# Nanobody Substitutions Against a Burkholderia DUF2185 Domain-Containing Protein

## Target site and starting design

The most distinctive residue of this site was an aspartate in an exposed loop, with a second loop aspartate beside it and a third on the adjoining strand. Together they gave one edge of the target a strong negative charge. The target was a DUF2185 domain-containing protein from Burkholderia, and the binder was a nanobody. Structures and binding outcomes alike were computed, the outcomes from scores of the predicted interfaces; nothing was measured.

Target sequence: MATREWPFPDPQNVAVIADKRILQGQDWIAYVSHDRDDGMWQFHANRTEPLNENDASVVSLKNVTDIDSTVFALSNLPVGWHAWRSSRNSEWKTAENKDC

Starting nanobody sequence: EVQLQASGGGFVQPGGSLRLSCAASGSTFSSYSVGWFRQAPGKEREFVSAIKAGRRTSSYYADSVKGRFTISRDNSKNTVYLQMNSLRAEDTATYYCAPLNSWPFDDDYDYWGQGTQVTVSS

Modelled complex:
């Protein structure tokens, strides 16, 4: 049993956008953005196309971290940056999102 | 900080419609992403719909309301609207609006304000 301190500067109950497939346990988190325009986080499943609005919902950040704690590694991802990985067990690659 | 006030609730029969308003006080409404949330007595607050600010305006809906509810914003009136069509008994709740960078999933009632009551009953 492990108790983890909350490493995000964002509160646990802040609203984030998450792919419904992740929320339903049908896929893993492959892409994360920390949006420049409004500071929101987005969590996308492993998709070949950009996430469609109809495929996403709004939940708490805590809900996402409860589903997949590997996103804690991104707690320092700056606003305007994004992250991706090739599998659930791969390390995150990060970069500034120039298109954001 | 932006301050948001929900209004427009009421009593309606199943199948009916209502439009809720979320009006801002303060000067920077157009830069805020806004969400609607609802809570029935004895239940946890749940997400209903959201509309992002910015040049890439996006709208999101919970599965339970998709196709029946439409969120929109009018920045000239500093207001976000939730058009609720084909209302059902399970839509009965107090509806709240909040900026999405706040703590919309906090159970503290004082944080959320009073909300607006929607009651769907024959």
């Amino acid at each position: 049993m492990a108790t983890r301190e909350w490493p995000f500067p964002d509160p646990q109950n802040v609203a984030v956008i998450a792919d419904k497939r992740i929320l339903q346990g049908q896929d893993w988190i492959a892409y994360v953005s920390h949006d420049r325009d409004d500071g929101m986080w987005q969590f996308h499943a492993n998709r070949t196309e950009p996430l469609n609005e109809n495929d996403a919902s709004v939940v708490s950040l805590k809900n996402v971290t409860d589903i997949d704690s590997t996103v804690f590694a991104l707690s320092n991802l700056p606003v305007g940056w994004h992250a991706w990985r090739s599998s659930r067990n791969s390390e995150w690659k990060t970069a500034e999102n120039k298109d954001c | 900080e932006v301050q948001l006030q929900a209004s427009g609730g009421g009593f309606v029969q199943p199948g009916g419609s209502l439009r809720l308003s979320c009006a801002a006080s303060g000067s920077t409404f157009s830069s805020y992403s806004v969400g609607w949330f609802r809570q029935a007595p004895g239940k946890e607050r749940e997400f209903v719909s959201a509309i992002k600010a910015g040049r890439r305006t996006s709208s999101y809906y919970a599965d339970s309301v998709k196709g029946r509810f439409t969120i929109s914003r009018d920045n000239s009136k500093n207001t976000v609207y939730l058009q609720m069509n084909s209302l059902r008994a399970e839509d009965t709740a107090t509806y709240y609006c909040a900026p999405l960078n706040s703590w919309p999933f906090d159970d503290d009632y004082d944080y959320w304000g009073q909300g607006t009551q929607v009651t769907v009953s024959s």

Numbering ran sequentially along each chain, not by an antibody scheme. The three acids were target Asp35, Asp37 and Asp38. In the starting model, nanobody Lys52 (CDR2) formed salt bridges with target Asp35 and Asp38 and lay against target Ile17, while Ser33 (CDR1) hydrogen-bonded to Asp38. Elsewhere in the nanobody, Ser58 and Ser59 met target Glu53, Tyr60 covered target Ile17, Glu53 and Ala56, and Asp63 paired with target Lys20. Leu100 and Phe105 (CDR3) lay over nonpolar target surface that included Ala15. The starting design was the first template; a substitution was carried forward only when its trial ranked above the template.

## Trial 1: Ser33Ala

Ser33Ala in CDR1 was predicted to strengthen binding, and it was carried into the template. The serine's hydrogen bond to target Asp38 was lost, but Ala33 sat against target Asp38 and Met40. Nearby, nanobody Ala53 gained a backbone hydrogen bond to Asp38. A small nonpolar side chain probably suited the surface beside Met40 better than a hydroxyl did.

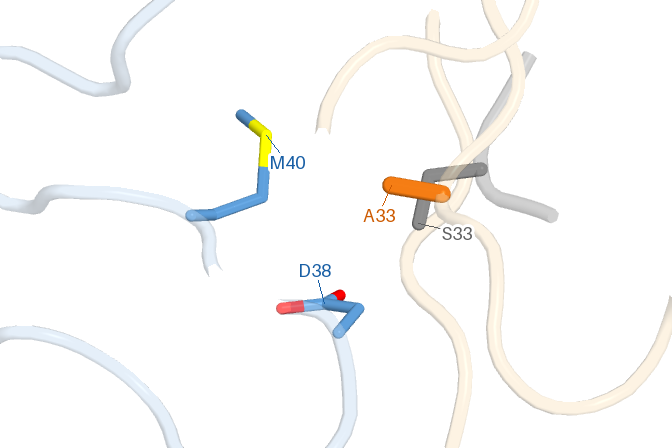
Close-up of Ser33Ala with target residues Asp38 and Met40; the old side chain is gray, the new one orange and the target blue. In every panel, a dashed line is a polar contact in that particular model; the text follows the consensus of the predictions, so the two can differ.

## Trial 2: Gly54Arg + Asn101Glu

Gly54Arg (CDR2) + Asn101Glu (CDR3) was predicted to weaken binding greatly, so the template stood. Asn101 had hydrogen-bonded through its side chain to the backbone of target Asp38; Glu101 only grazed Asp38 and Val14. Arg54 found no lasting partner on the target. Repulsion between Glu101 and the target's acids is a likely contributor, though the pair was not separated.

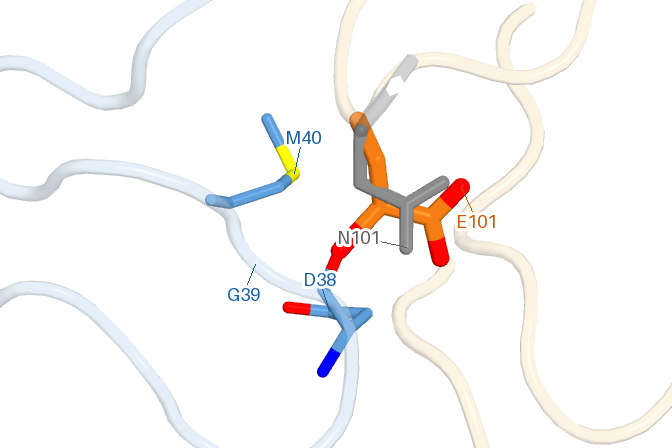
Close-up of Asn101Glu with target residues Asp38, Gly39 and Met40.

## Trial 3: Asn101Ser + Trp103Phe

For Asn101Ser + Trp103Phe, both in CDR3, predicted binding was about level with the template, which was kept. Ser101 lost the hydrogen bond to the backbone of target Asp38. Neither Trp103 nor Phe103 held a stable contact with the target. Neighboring Pro104 and Phe105 gained contacts with target Val14, Ala15 and Val59, which may have offset the lost bond.

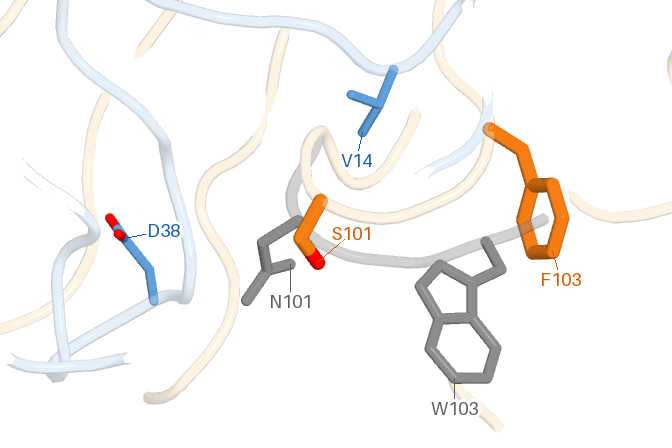
Close-up of Trp103Phe and Asn101Ser, the old binder laid onto the new pose, with target residues Val14 and Asp38.

## Trial 4: Phe105Leu

Phe105Leu in CDR3 was predicted to make little difference, and the template did not change. Phe105 had rested on target Asn13, whereas Leu105 made only passing contact with Asn13 and Pro11. Lys52 gained contact with target Asp38. The smaller side chain's weaker contact apparently carried little cost in this template.

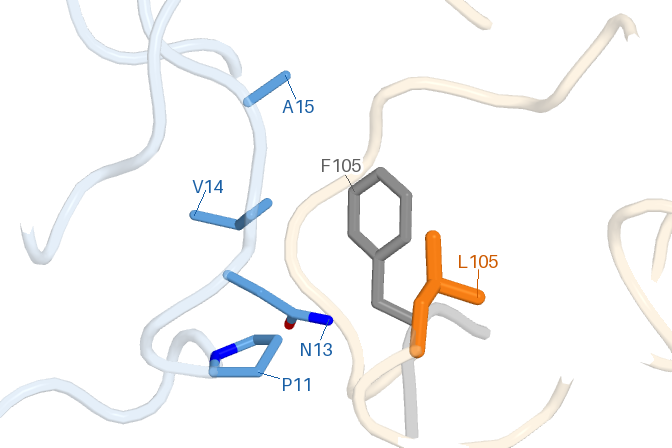
Close-up of Phe105Leu with target residues Pro11, Asn13, Val14 and Ala15.

## Trial 5: Phe105Asn

Phe105Asn, at the same CDR3 position, also left predicted binding about where it was, and the template was retained. The polar Asn105 kept no lasting contact with the target, so even the touch on target Asn13 was gone. The aromatic ring apparently contributed little here.

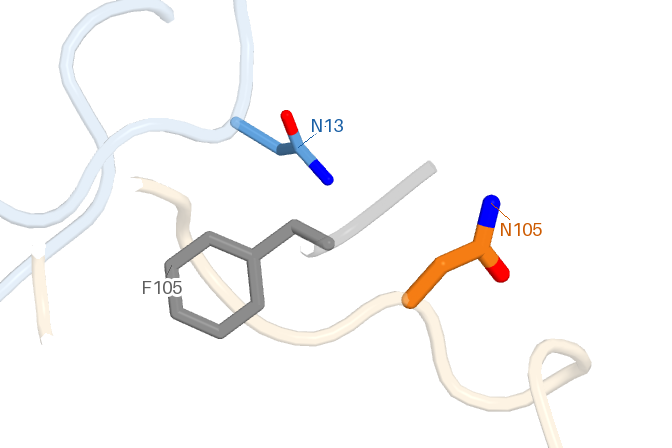
Close-up of Phe105Asn, the old binder laid onto the new pose, with target residue Asn13.

## Trial 6: Ser58Leu

The predicted effect of Ser58Leu in CDR2 was negative, and the template was kept. Ser58 had both touched target Glu53 and hydrogen-bonded to it; Leu58 kept the touch but lost the bond. A bulky, greasy side chain was probably a poor neighbor for a charged glutamate.

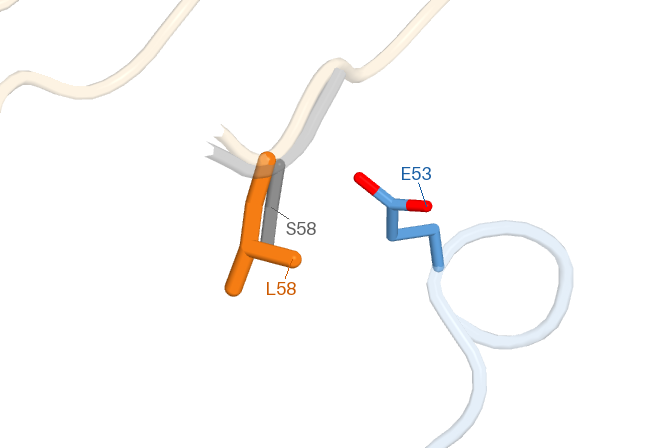
Close-up of Ser58Leu with target residue Glu53.

## Trial 7: Lys52His + Ala53Arg

Lys52His + Ala53Arg, adjacent in CDR2, was predicted to diminish binding severely, and the template stayed in place. Lys52 had held salt bridges with target Asp35 and Asp38, and Ala53 a backbone hydrogen bond to Asp38. With both replaced, the nanobody's placement on the target was no longer reliably predicted, so its new contacts cannot be read. Histidine, mostly uncharged at neutral pH, was probably a weak substitute for lysine beside two acids, but the share of Ala53Arg is unknown.

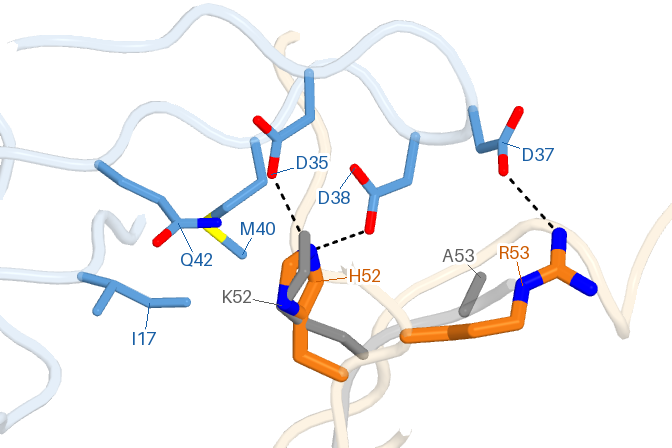
Close-up of Lys52His and Ala53Arg with target residues Ile17, Asp35, Asp37, Asp38, Met40 and Gln42.

## Trial 8: Ser59Asp

Ser59Asp in CDR2 was predicted to weaken binding, and it was not adopted. Ser59 had made a backbone hydrogen bond to target Glu53, which was reduced to slight contact with Asp59. Two negative charges facing each other likely explain the loss.

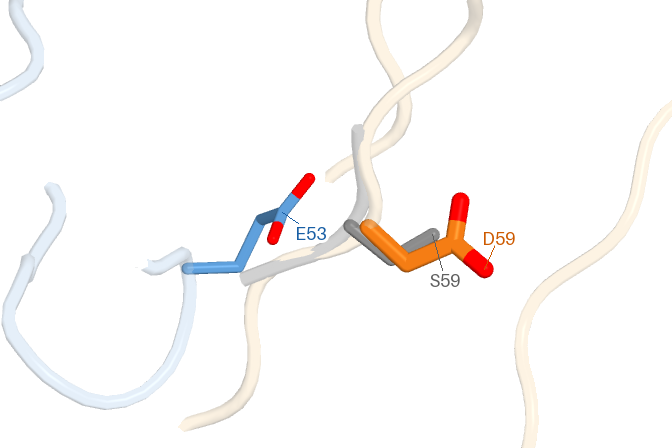
Close-up of Ser59Asp with target residue Glu53.

## Trial 9: Asn101Thr

With Asn101Thr in CDR3, no clear change in binding was predicted, and the template remained. Thr101 preserved the side-chain hydrogen bond to the backbone of target Asp38, while its other contacts moved to target Gly39 and Met40. Threonine is also polar and able to hydrogen-bond, which fits the even result.

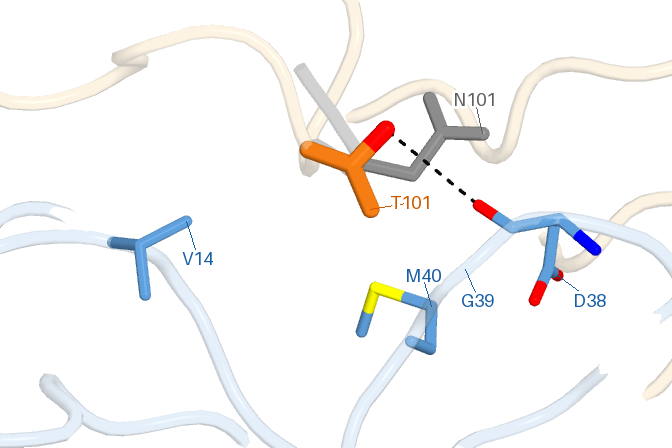
Close-up of Asn101Thr with target residues Val14, Asp38, Gly39 and Met40.

## Trial 10: Ala33Val + Asn101Gln

Ala33Val (CDR1) + Asn101Gln (CDR3) was predicted to diminish binding, leaving the template as it was. Val33 still lay against target Asp38 and Met40, and Gln101 still hydrogen-bonded to the backbone of Asp38. Nanobody Ala53, however, lost its backbone hydrogen bond to Asp38. Added bulk at one or both positions may have disturbed this tight area; the trial could not say which.

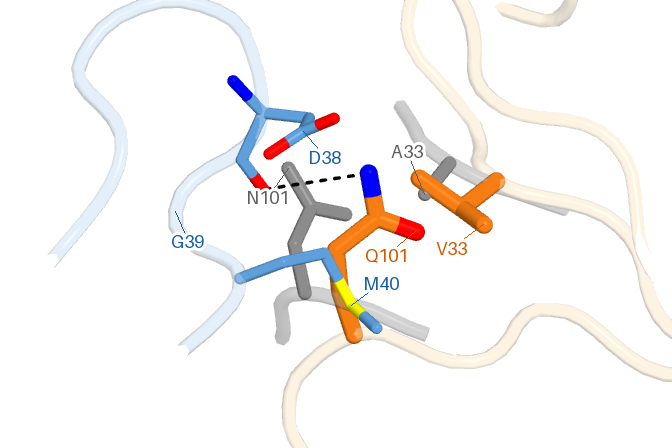
Close-up of Ala33Val and Asn101Gln with target residues Asp38, Gly39 and Met40.

## Trial 11: Tyr32Val + Ser58Ala

Tyr32Val (CDR1) + Ser58Ala (CDR2) came out about even with the template, which was kept. Tyr32 had only grazed target Asp38, and Val32 made no stable contact. Ala58 lost the hydrogen bond to target Glu53 but still rested against it. Trp103 and Phe105 gained contacts with target Pro11 and Val59, which may have compensated.

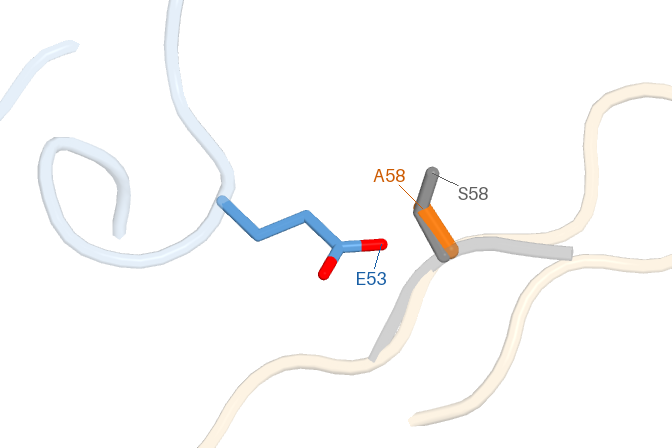
Close-up of Ser58Ala with target residue Glu53.

## Trial 12: Val34Met + Trp103Asp

Val34Met (CDR1) + Trp103Asp (CDR3) was predicted to boost binding, and both substitutions entered the template. Residue 34 had no stable contact with the target before or after. Trp103 had none either, but Asp103 lay against target Pro11 and Asn13 and hydrogen-bonded through its side chain to the backbone of Asn13 and Val14. Leu100 and Phe105 also gained backbone-to-backbone hydrogen bonds, with target Ala15 and Asn13 respectively. The contacts point to the small, polar aspartate, although the pair was never split.

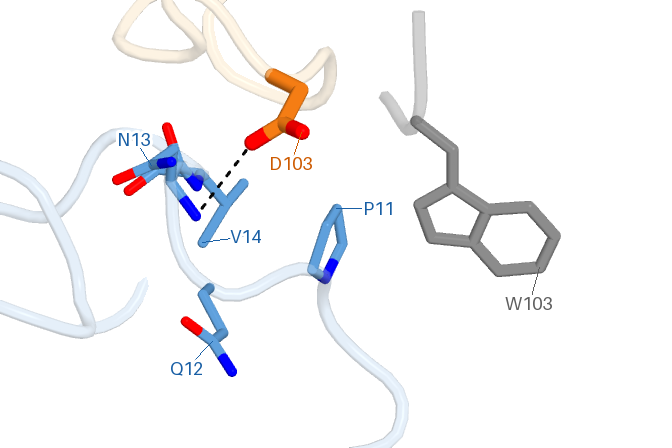
Close-up of Trp103Asp, the old binder laid onto the new pose, with target residues Pro11, Gln12, Asn13 and Val14.

## Trial 13: Tyr32Lys + Pro104Val

The predicted effect of Tyr32Lys (CDR1) + Pro104Val (CDR3) was positive, and both were carried forward. Pro104 had rested on target Val14 and Ala15; Val104 instead formed a backbone-to-backbone hydrogen bond with target Asn13. Lys32 lightly touched target Asp38, Lys52 gained contact with Asp38, and Asp106 reached Asn13. Leu100 lost its backbone bond to target Ala15. Lysine's positive charge near the acids may also have helped, so the gain cannot be assigned to either substitution.

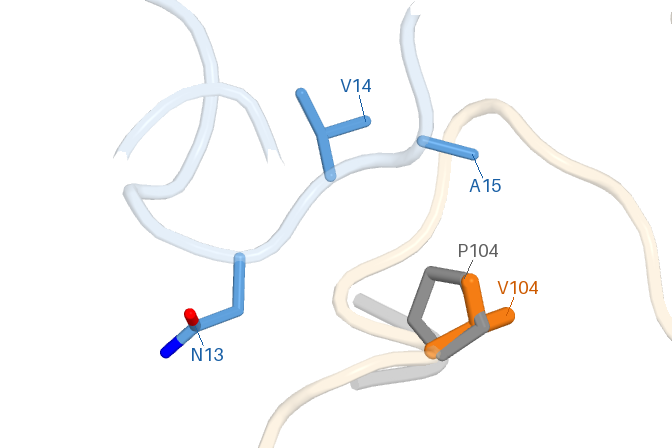
Close-up of Pro104Val with target residues Asn13, Val14 and Ala15.

## Trial 14: Ser58Pro

Ser58Pro in CDR2 was predicted to leave binding essentially unchanged, and the template was not altered. Pro58 gave up the hydrogen bond to target Glu53 but remained against it. That bond therefore seemed dispensable, provided the replacement was compact.

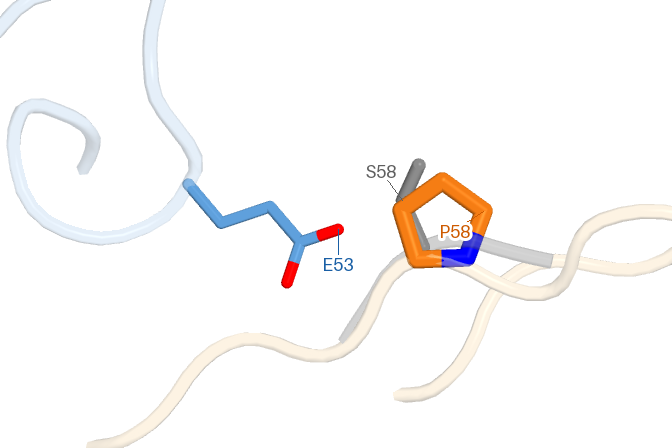
Close-up of Ser58Pro with target residue Glu53.

## Trial 15: Ser59Asn + Leu100Gln

Ser59Asn (CDR2) + Leu100Gln (CDR3) was predicted to weaken binding by a wide margin, and the template was kept. Asn59 retained the backbone hydrogen bond to target Glu53. Leu100 had covered target Ala15, while Gln100 shifted to Met40. Ala33, Lys52 and Asp103 each lost a contact as well. Polar glutamine was probably less suited than leucine to this nonpolar patch, though the two substitutions were tried only together.

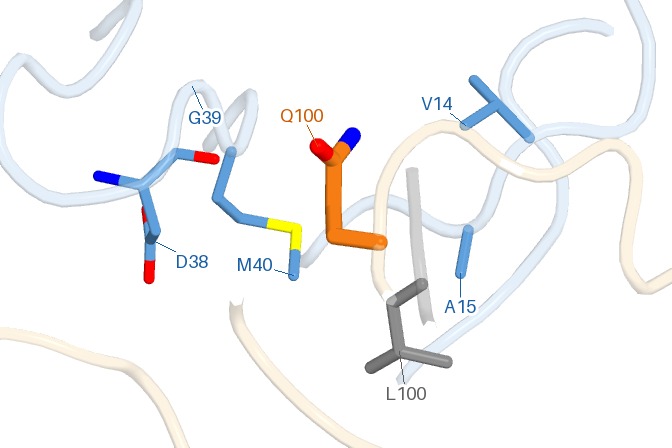
Close-up of Leu100Gln with target residues Val14, Ala15, Asp38, Gly39 and Met40.

## Trial 16: Lys32Arg + Lys52Ile

A large loss of binding was predicted for Lys32Arg (CDR1) + Lys52Ile (CDR2), and neither was adopted. Ile52 kept its contact with target Ile17 but lost the salt bridges with Asp35 and Asp38. Ala33 and Ala53 also lost contacts with Asp38. Arg32 kept the positive charge and brushed Asp37 in place of Asp38, so the charge missing at position 52 is the likelier cause.

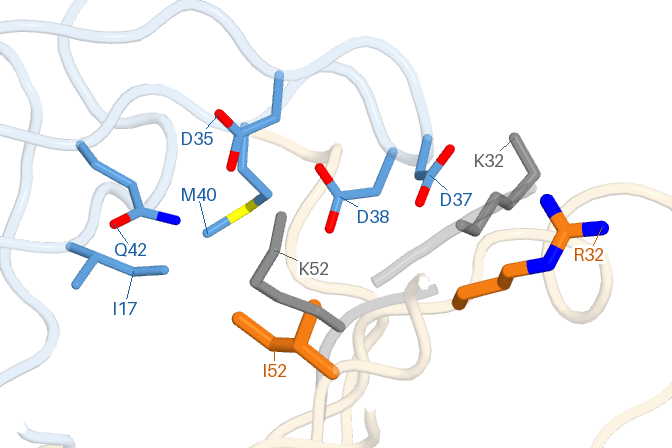
Close-up of Lys52Ile and Lys32Arg with target residues Ile17, Asp35, Asp37, Asp38, Met40 and Gln42.

## Trial 17: Ser31Leu + Asp103Phe

Ser31Leu (CDR1) + Asp103Phe (CDR3) was predicted to diminish binding strongly, and the template stood. Residue 31 made the same slight contact with target Asp37 and Asp38 either way. Phe103 still lay against target Pro11 and Asn13, but its side chain could not replace aspartate's hydrogen bonds to the backbone of Asn13 and Val14. Phe105 and Asp106 also lost contacts with Asn13. The lost bonds are a plausible cause, with the part played by Leu31 unresolved.

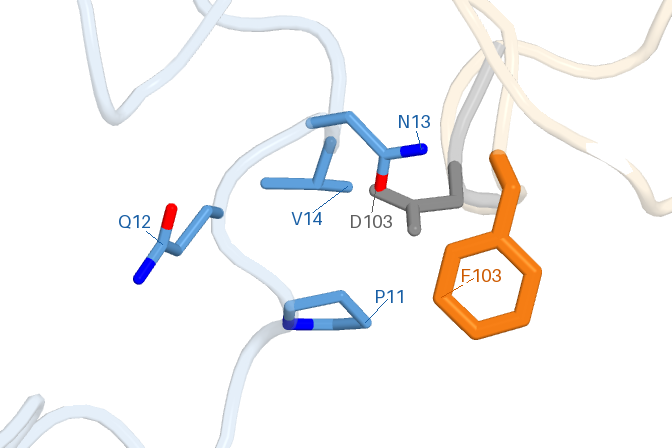
Close-up of Asp103Phe with target residues Pro11, Gln12, Asn13 and Val14.

## Trial 18: Ala33Met

Ala33Met in CDR1 was predicted to weaken binding greatly, and the template was left unchanged. Met33 reached target Ile17 and Met40 but gave up Asp38, and Lys52 lost its contact with Asp38 too. The long side chain was probably too large for the space that alanine had filled.

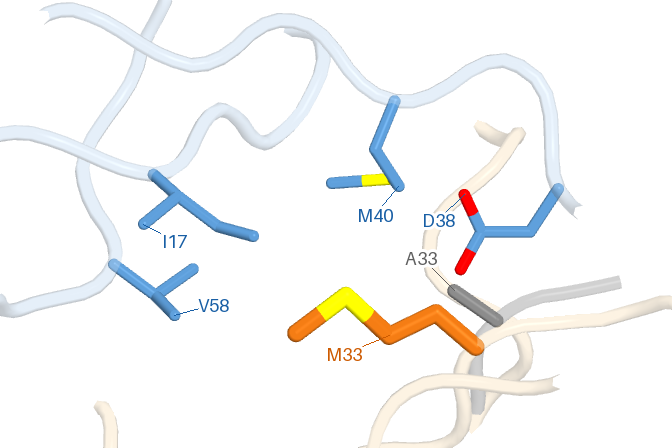
Close-up of Ala33Met with target residues Ile17, Asp38, Met40 and Val58.

## Final design

The best design was the template from trial 13, which combined Ser33Ala, Val34Met, Trp103Asp, Tyr32Lys and Pro104Val. Its predicted binding was far better than that of the starting design, and its modelled interface was confident.

Final nanobody sequence: EVQLQASGGGFVQPGGSLRLSCAASGSTFSSKAMGWFRQAPGKEREFVSAIKAGRRTSSYYADSVKGRFTISRDNSKNTVYLQMNSLRAEDTATYYCAPLNSDVFDDDYDYWGQGTQVTVSS

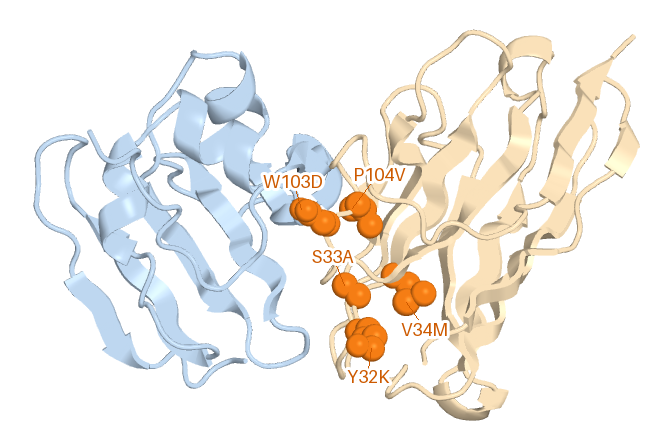
The whole final complex, with the target pale blue, the binder pale orange and the side chains that differ from the start shown as orange spheres.

## What this target wants from a binder

The predictions favored a positive charge facing the target's acidic edge. Nanobody Lys52 met Asp35 and Asp38, and both trials that replaced it with a side chain of little or no charge fell far behind, though each included a second substitution. Beside it, position 33 favored a small alanine: methionine alone was strongly unfavorable, and valine was part of a losing pair.

Along target residues 11 to 15, the predictions favored CDR3 contacts rich in hydrogen bonds. Aspartate at 103 offered bonds to the target's backbone that tryptophan and phenylalanine did not, and valine at 104 accompanied a further backbone bond. Both lessons come from paired substitutions. Leucine at 100 appeared to suit the nonpolar surface near Ala15 better than glutamine, again with a partner present. Phe105 tolerated replacement early on, but it was not retested after its contacts grew.

Near target Glu53, compact side chains were favored at position 58, where serine, alanine and proline were similar and leucine was worse. Position 59 disfavored an acid. At position 101, threonine matched asparagine, and serine did so in a pair; glutamate appeared only in a strongly losing pair. Phe47, Tyr60 and Asp63 kept their target contacts in the final model but were never varied, so their importance remains untested.

Overall, the predictions favored keeping Lys52, alanine at 33 and aspartate at 103, and avoiding bulk at 33 and added negative charge near the target's acids. Asp103 was an exception to any blanket rule against acids, because it faced exposed backbone rather than the acidic edge.